The target was an HK97 gp10 family phage protein from Halomonas.

Target sequence: MGLEIRGINATKIRLDNIVNRTNRSVYALMEQAAKEMKRRVELQTHLQTGALERSIRIRRLSRAGINGRTSYEVYVDPNARRNVRTRTGIKRQRVQTYAKRLETGEFSGLGKRSQEKNSSVRSMGASLSVGPGFFSRSAAFVKAIYRRKIELAAREAARRG

Starting minibinder sequence: MAKLILYDPETGEIIKEIPNVPDNKIDDAFSEAYKIMQKSDKPYKTKFYFGDDKKPDEYGTPKKKKQ

A model of the two together, with the target as the first chain:
């Protein structure tokens, strides 16, 4: 069983624990997976003012009494705004709208700051890059790493109990 | 090992298949698929199969079609 990804969209992804039994190890691994996803999204988002990087949030979703499931949601803060200079002055833009456009690749190429960030993050690790799909790519990586760990932890708990 | 399929959801046409993706190359595989999506006006999507899973995860939000 292990880790599943649900509710995928451009600004929000839910990480579900779907193992038959929950224990401290499974719970800790779920939290670690959510934190890792947040970290990777922050490293892989485009850069202009930093508003998007600062707007990535985690929250724990709990469903008491339902299969012992625990879920985490990694999302762009829906209330976050950023200032955008326009020809007529400064306008406030929802960070979610900006993130959605960047995730889908609506803008061509990377801006200068994003290119510089990309060079930096690629030097940190072979699998990191700035660009479109930063939410999706981060979720896929986290599932690949943590699914096996969570499955093993759940199996160990089942054998004991 | 994983497999990434970039496809046209309107026709079912496979645009790109990237087989045998190790965990540490997942981001590179998605980046390649997104480069193709960005060059196209069509609303492509991705399917990603982990290991021997028969059911894929579906990722990517297609860009809006222009009127």
């Amino acid at each position: 069983m292990g880790l599943e990804i649900r509710g995928i969209n451009a600004t929000k992804i839910r990480l579900d624990n779907i193992v038959n039994r929950t224990n401290r190890s499974v719970y800790a691994l779920m939290e670690q997976a959510a934190k890792e996803m947040k970290r990777r999204v922050e490293l892989q988002t485009h850069l202009q003012t930093g508003a998007l990087e600062r707007s990535i949030r985690i929250r724990r979703l709990s469903r008491a009494g339902i299969n012992g499931r625990t879920s985490y949601e990694v999302y762009v803060d829906p209330n976050a705004r950023r200032n955008v200079r326009t020809r007529t002055g400064i306008k406030r833009q929802r960070v979610q709208t900006y993130a959605k456009r960047l995730e889908t690749g609506e803008f061509s190429g990377l801006g200068k700051r994003s290119q510089e960030k990309n060079s930096s993050v690629r030097s940190m690790g072979a699998s990191l890059s700035v660009g479109p799909g930063f939410f999706s790519r981060s979720a896929a990586f986290v599932k690949a790493i943590y699914r096996r760990k969570i499955e093993l932890a759940a199996r160990e708990a089942a054998r004991r109990g | 090992m994983a497999k990434l399929i970039l496809y046209d959801p309107e026709t079912g046409e496979i645009i790109k298949e990237i087989p045998n993706v190790p965990d540490n190359k997942i981001d590179d595989a998605f980046s390649e698929a997104y480069k193709i999506m960005q060059k196209s006006d069509k609303p492509y999507k991705t399917k990603f199969y982990f290991g021997d899973d028969k059911k894929p995860d579906e990722y990517g939000t297609p860009k809006k079609k222009k009127q």

All structures and binding effects described here were predicted by computation, and none was measured.

## Mutant 1

The binder received two edits, D to N at position 27 and F to A at position 50. Together they are expected to help binding greatly. On the binder's helix, D27 had formed salt bridges with target R40 and R137; neutral N27 instead hydrogen-bonded to Q44, S129, R137 and the backbone of S127. On the third strand, A50 kept contact with target K143 but gave up A140 and A144, while binder F48 settled against A140. Either the new hydrogen bonds or the repacking could account for the gain. This mutant became the template, the best design so far and the basis for further edits.

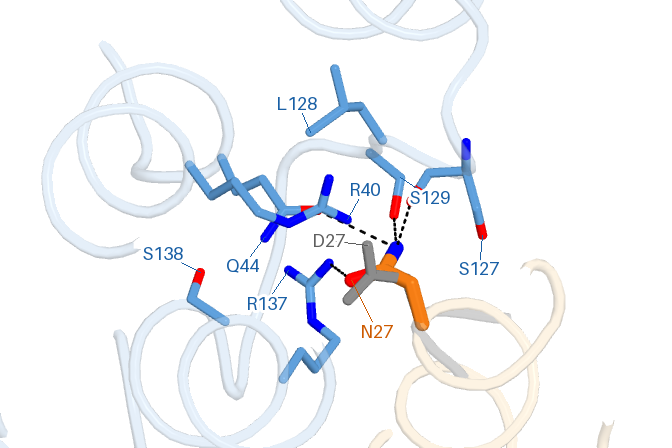
D to N at position 27 near target R40, Q44, S127, S129 and R137, with the old side chain gray, the new one orange and target residues blue. Throughout, dashed lines are the polar contacts of just the one model drawn; the description keeps to bonds found in a majority of the models.

## Mutant 2

Changing N to P at position 27 and T to I at position 61 is expected to hurt severely. No reliable bound structure emerged. Proline could not reproduce the hydrogen bonds of N27 and may have distorted the helix, although replacing T61, a loop residue resting on target T104, may also have mattered. The template was kept.

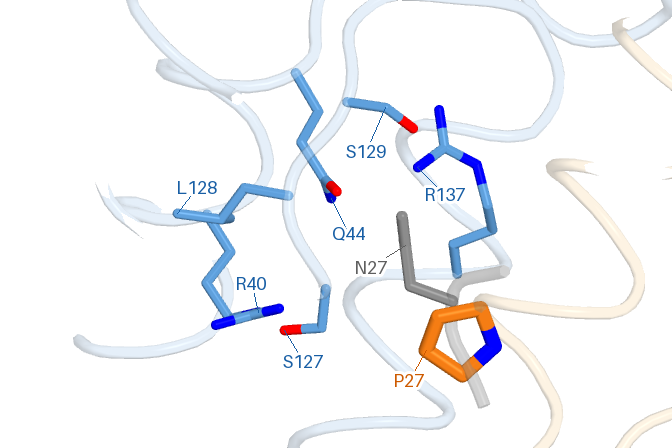
N to P at position 27, with target Q44, S127, S129 and R137.

## Mutant 3

A single loop edit, D to S at position 53, is expected to hurt. D53 had paired with target K143 and R147, whereas the short, uncharged serine made no lasting contact. Losing those salt bridges was the likely cause, and the template retained D53.

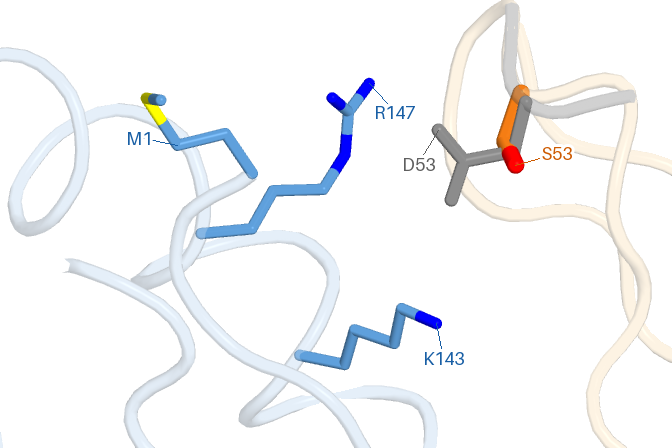
D to S at position 53, with target M1, K143 and R147.

## Mutant 4

On the third strand, T to I at position 46 is expected to help. Neither side chain touched the target consistently, and binder Y59 even lost a contact with target A139, so the contacts did not explain the gain. Isoleucine suits β-strands and may have stabilized the binder itself. The edit entered the template.

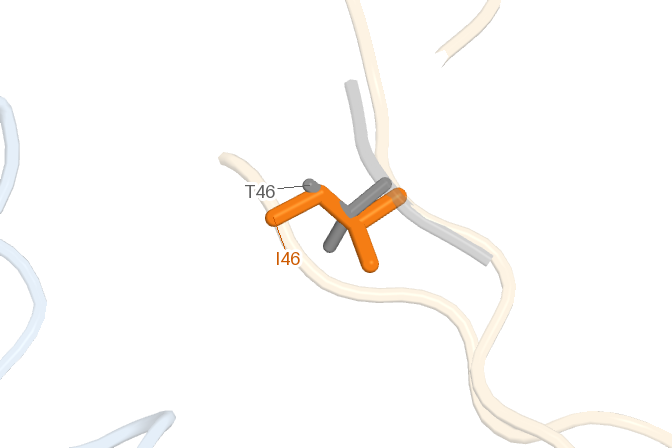
T to I at position 46, with no target residue near enough to draw.

## Mutant 5

This mutant combined F to L at position 48, D to E at position 53 and D to L at position 57. It is expected to hurt considerably, and its placement on the target was uncertain. In the template, F48 lay against target A140, D53 paired with K143 and R147, and D57, on the fourth strand, touched I5 and paired with K143. The edits shrank a packing group, lengthened one acid and removed another, so no single cause could be assigned. None was kept.

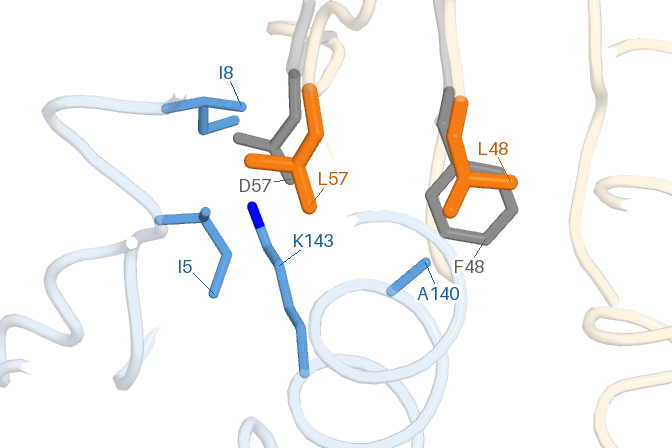
D to L at position 57 and F to L at position 48, laid onto the template's pose beside target I5, I8, A140 and K143.

## Mutant 6

The edits were S to D at position 31, Q to L at position 38 and D to V at position 57. The set is expected to hurt badly. D31 gained salt bridges to target R122 and R137, where serine had only grazed the surface. However, L38 lost the hydrogen bonds that glutamine had made to the backbone of target G105 and F107, and V57 lost the salt bridge to K143. Both still packed against the target, but apparently could not replace the polar pairings. The template stayed unchanged.

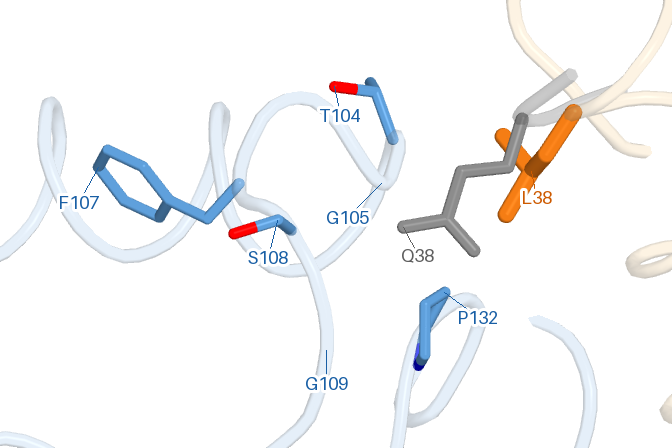
Q to L at position 38, with target G105, F107 and P132.

## Mutant 7

A large loss is also expected from I to E at position 26, F to V at position 30 and F to Y at position 48. Helix residue I26 had covered target A140 and F141; E26 left F141 and paired with K143. V30 reached the same residues as F30 with less bulk, Y48 came away from target A140, and N27 lost its bond to target Q44. Poorer hydrophobic coverage around A140 probably outweighed the new salt bridge. The edits were discarded.

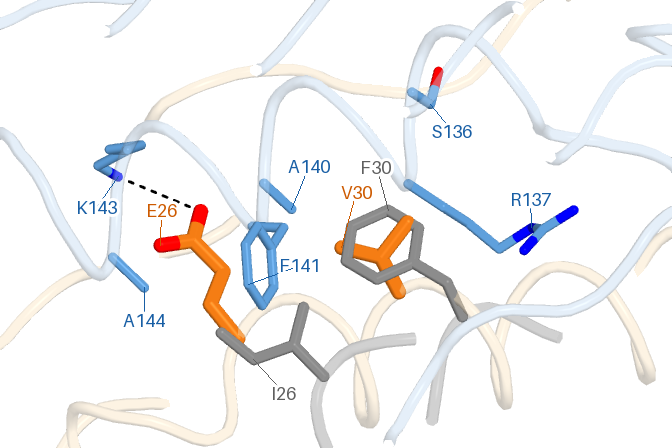
F to V at position 30 and I to E at position 26, with target S136, R137, A140, F141 and K143.

## Mutant 8

Pairing I to R at position 26 with Y to S at position 59 is expected to hurt markedly. The binder adopted a different pose, with R26 beside the like-charged target R122. S59 made no stable contact, whereas the tyrosine had packed from the fourth strand against target I8 and S136. Removing both packing groups may have dislodged the binder, and the template was retained.

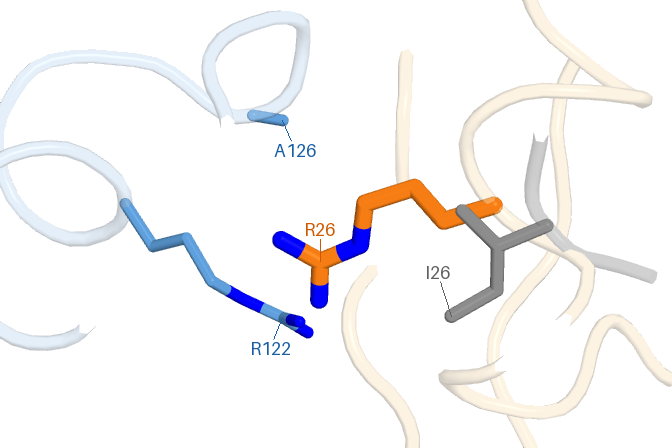
I to R at position 26, with the old binder laid onto the new pose near target R122 and A126.

## Mutant 9

With I to N at position 26 and Y to A at position 34, the mutant is expected to hurt binding heavily. No dependable complex was predicted. On the helix, Y34 had lain across target P132 and G133 and hydrogen-bonded to S136, roles that alanine was too small to fill. Position 26 again became polar, though its effect could not be separated. Neither edit was carried forward.

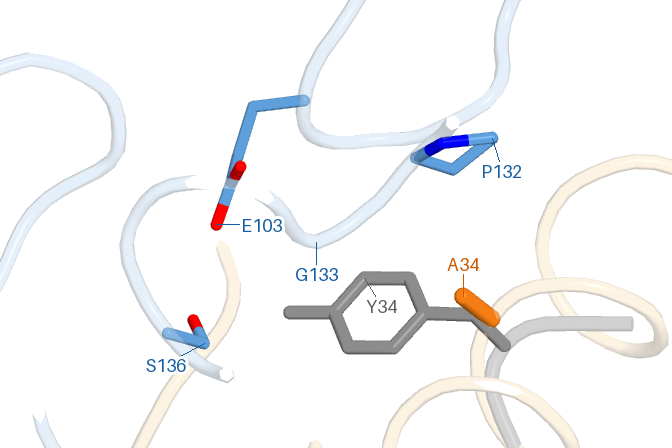
Y to A at position 34, with target E103, P132, G133 and S136.

## Mutant 10

Here the edits were D to E at position 23, Q to M at position 38 and D to I at position 52. Their combination is expected to hurt. E23 preserved contact with target I145, but M38, like leucine earlier, could not hydrogen-bond to the target backbone at G105 and F107. In the loop, I52 forfeited a salt bridge to target R147, and neighboring D53 lost its pairing with K143. These polar losses plausibly explained the result, and the template stood.

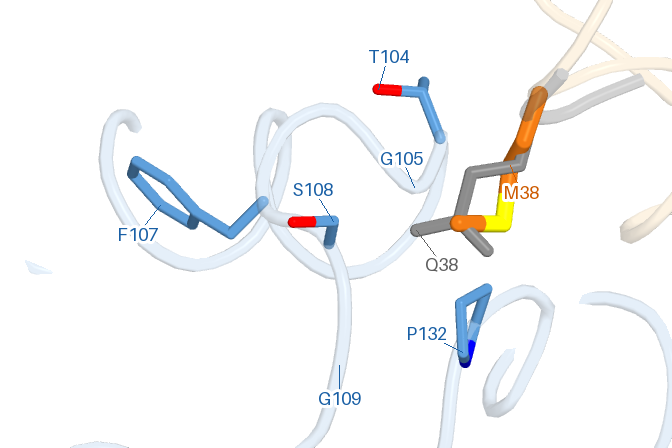
Q to M at position 38, with target G105, F107 and P132.

## Mutant 11

Substituting N to S at position 27, S to Y at position 31 and D to Y at position 57 is expected to hurt substantially. The binder had no well-defined position. Serine may have been too short for the hydrogen bonds of N27, Y31 may have crowded target S129 and R137, and Y57 lacked the charge to pair with K143. All were dropped.

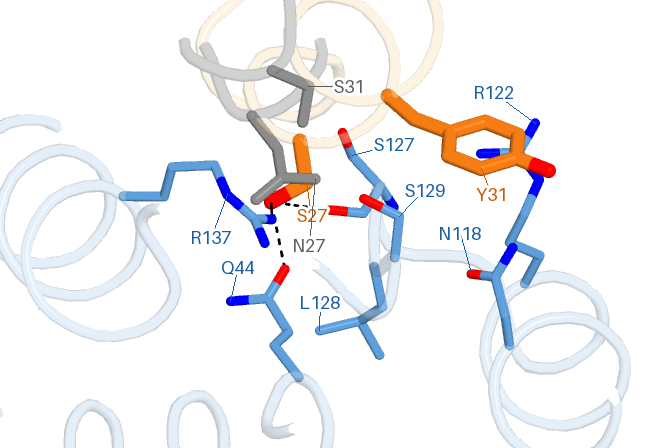
N to S at position 27 and S to Y at position 31, with target Q44, R122, S127, S129 and R137.

## Mutant 12

The next pair, D to G at position 28 and D to R at position 57, is expected to hurt sharply. No trustworthy binding mode was found. D28 had only brushed target R122 and A126, but glycine may have loosened the helix. R57 replaced the acidic partner of target K143 with a like charge. The template kept both aspartates.

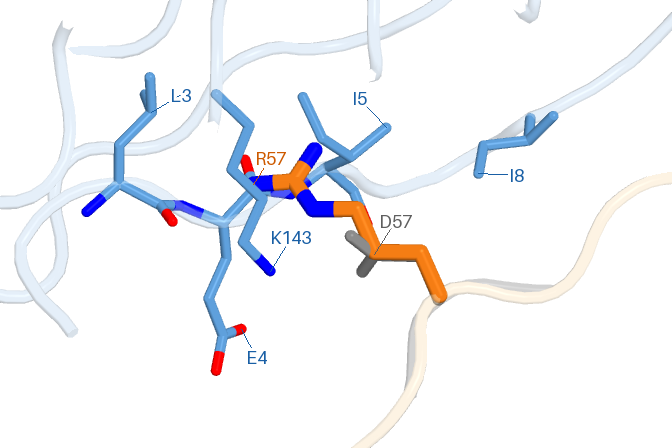
D to R at position 57, laid onto the template's pose near target E4, I5 and K143.

## Mutant 13

Together, I to V at position 26 and Y to F at position 59 are expected to help. V26 still packed on target A140 and F141, and F59 on I8 and S136. Nearby, N27 exchanged its bond to target S129 for one to the S127 backbone, D28 hydrogen-bonded to S127, and D23 shifted from target I145 to A144. The slightly smaller nonpolar side chains may have allowed a closer fit. Both joined the template.

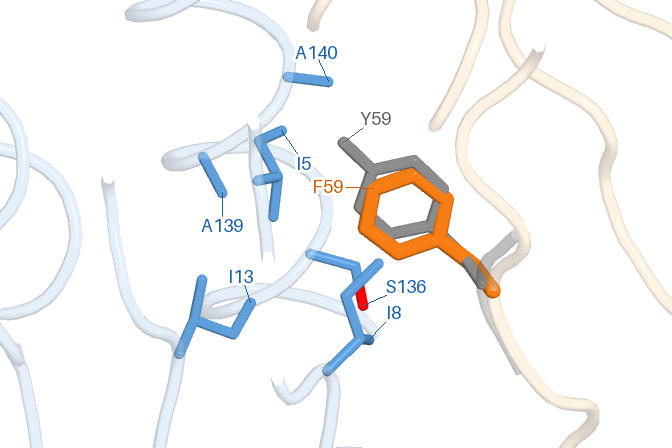
Y to F at position 59, with target I5, I8, S136 and A140.

## Mutant 14

Alone, D to M at position 23 is expected to hurt. Methionine added contact with target I145 to the existing one with A144, and N27 regained its bond to target S129, although D28 lost packing on S127. The contacts offered no clear explanation. Aspartate often stabilizes the start of a helix and may have done so here. It remained in the template.

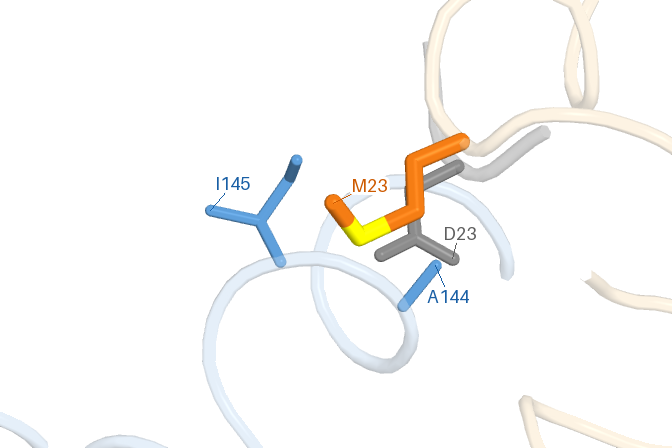
D to M at position 23, with target A144 and I145.

## Mutant 15

This mutant carried I to Y at position 18, N to F at position 24 and M to K at position 37, which are jointly expected to help. Position 18, on the second strand, stayed clear of the target. On the helix, F24 hydrogen-bonded through its backbone to target S127, which N24 had only skimmed, and K37 came just within reach of target T104. Binder T61 and K63 gained packing on target A10 and T104, respectively. These modest shifts singled out no edit, and all three were carried forward.

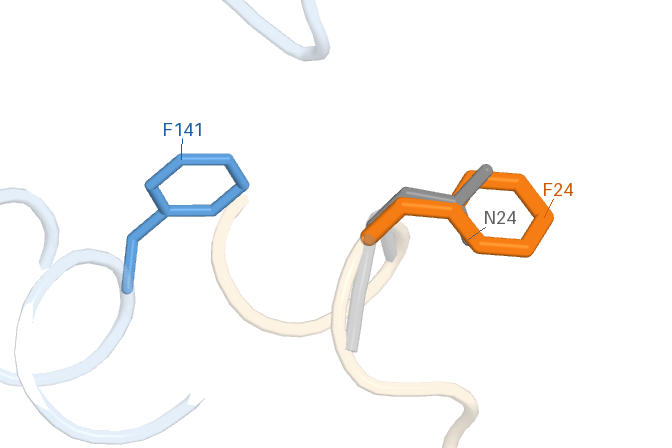
N to F at position 24, with target F141.

## Mutant 16

The edits F to M at position 24, S to A at position 31 and K to R at position 63 are expected to make little difference. M24 packed on target F141 but lost the backbone bond to S127, A31 gave up a hydrogen bond to target S129, and R63 rested on target T104 and E106 as lysine had. The changes were either minor or mutually offsetting, and the template was kept.

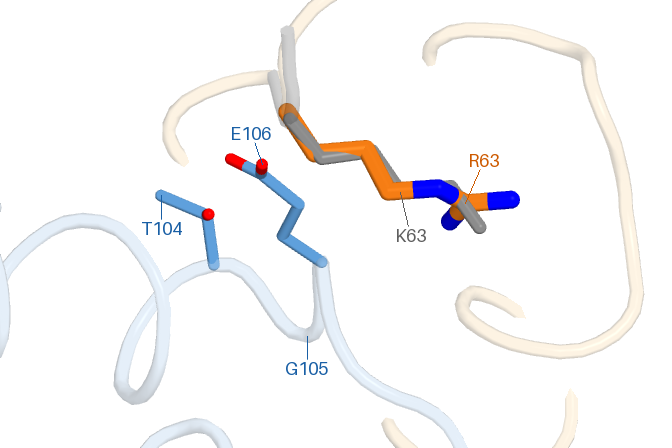
K to R at position 63, with target T104, G105 and E106.

## The final design

Mutant 15 was the best overall and was predicted to bind far better than the starting design, through a confidently modelled interface. It combined the edits of mutants 1, 4, 13 and 15.

Final sequence: MAKLILYDPETGEIIKEYPNVPDFKVNDAFSEAYKIKQKSDKPYKIKFYAGDDKKPDEFGTPKKKKQ

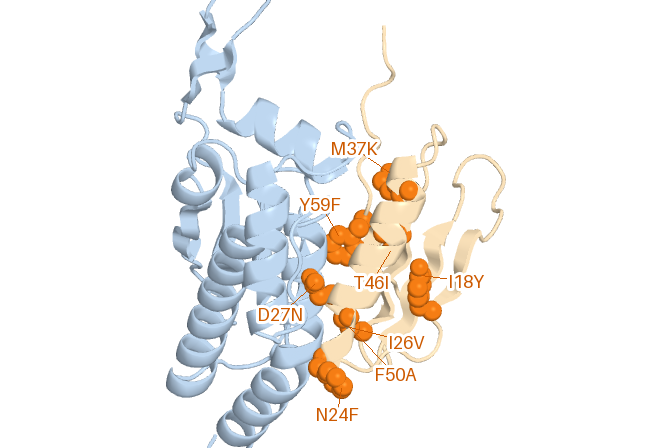
The final complex, with the target pale blue, the binder pale orange and side chains that differ from the start shown as orange spheres.

## What the target wanted

The predictions favored nonpolar coverage of the target helix around A140, supplied by binder V26, F30, F48 and F59, with a small residue at position 50. Polar partners bordered this patch: N27 for target Q44 and S127, Y34 for S136 beside P132 and G133, and Q38 for the backbone of G105 and F107. Acidic residues at binder positions 53 and 57 complemented target K143, with D53 also reaching R147. Single edits supported D23, I46 and D53 directly, while the other preferences were inferred from combined edits.

The predictions argued against polar or charged residues at position 26, proline or glycine in the helix, sharply smaller side chains at positions 30, 34 and 59, nonpolar replacements for Q38, and loss of the acids facing target K143 and R147. An added salt bridge or hydrophobic contact did not by itself ensure better predicted binding.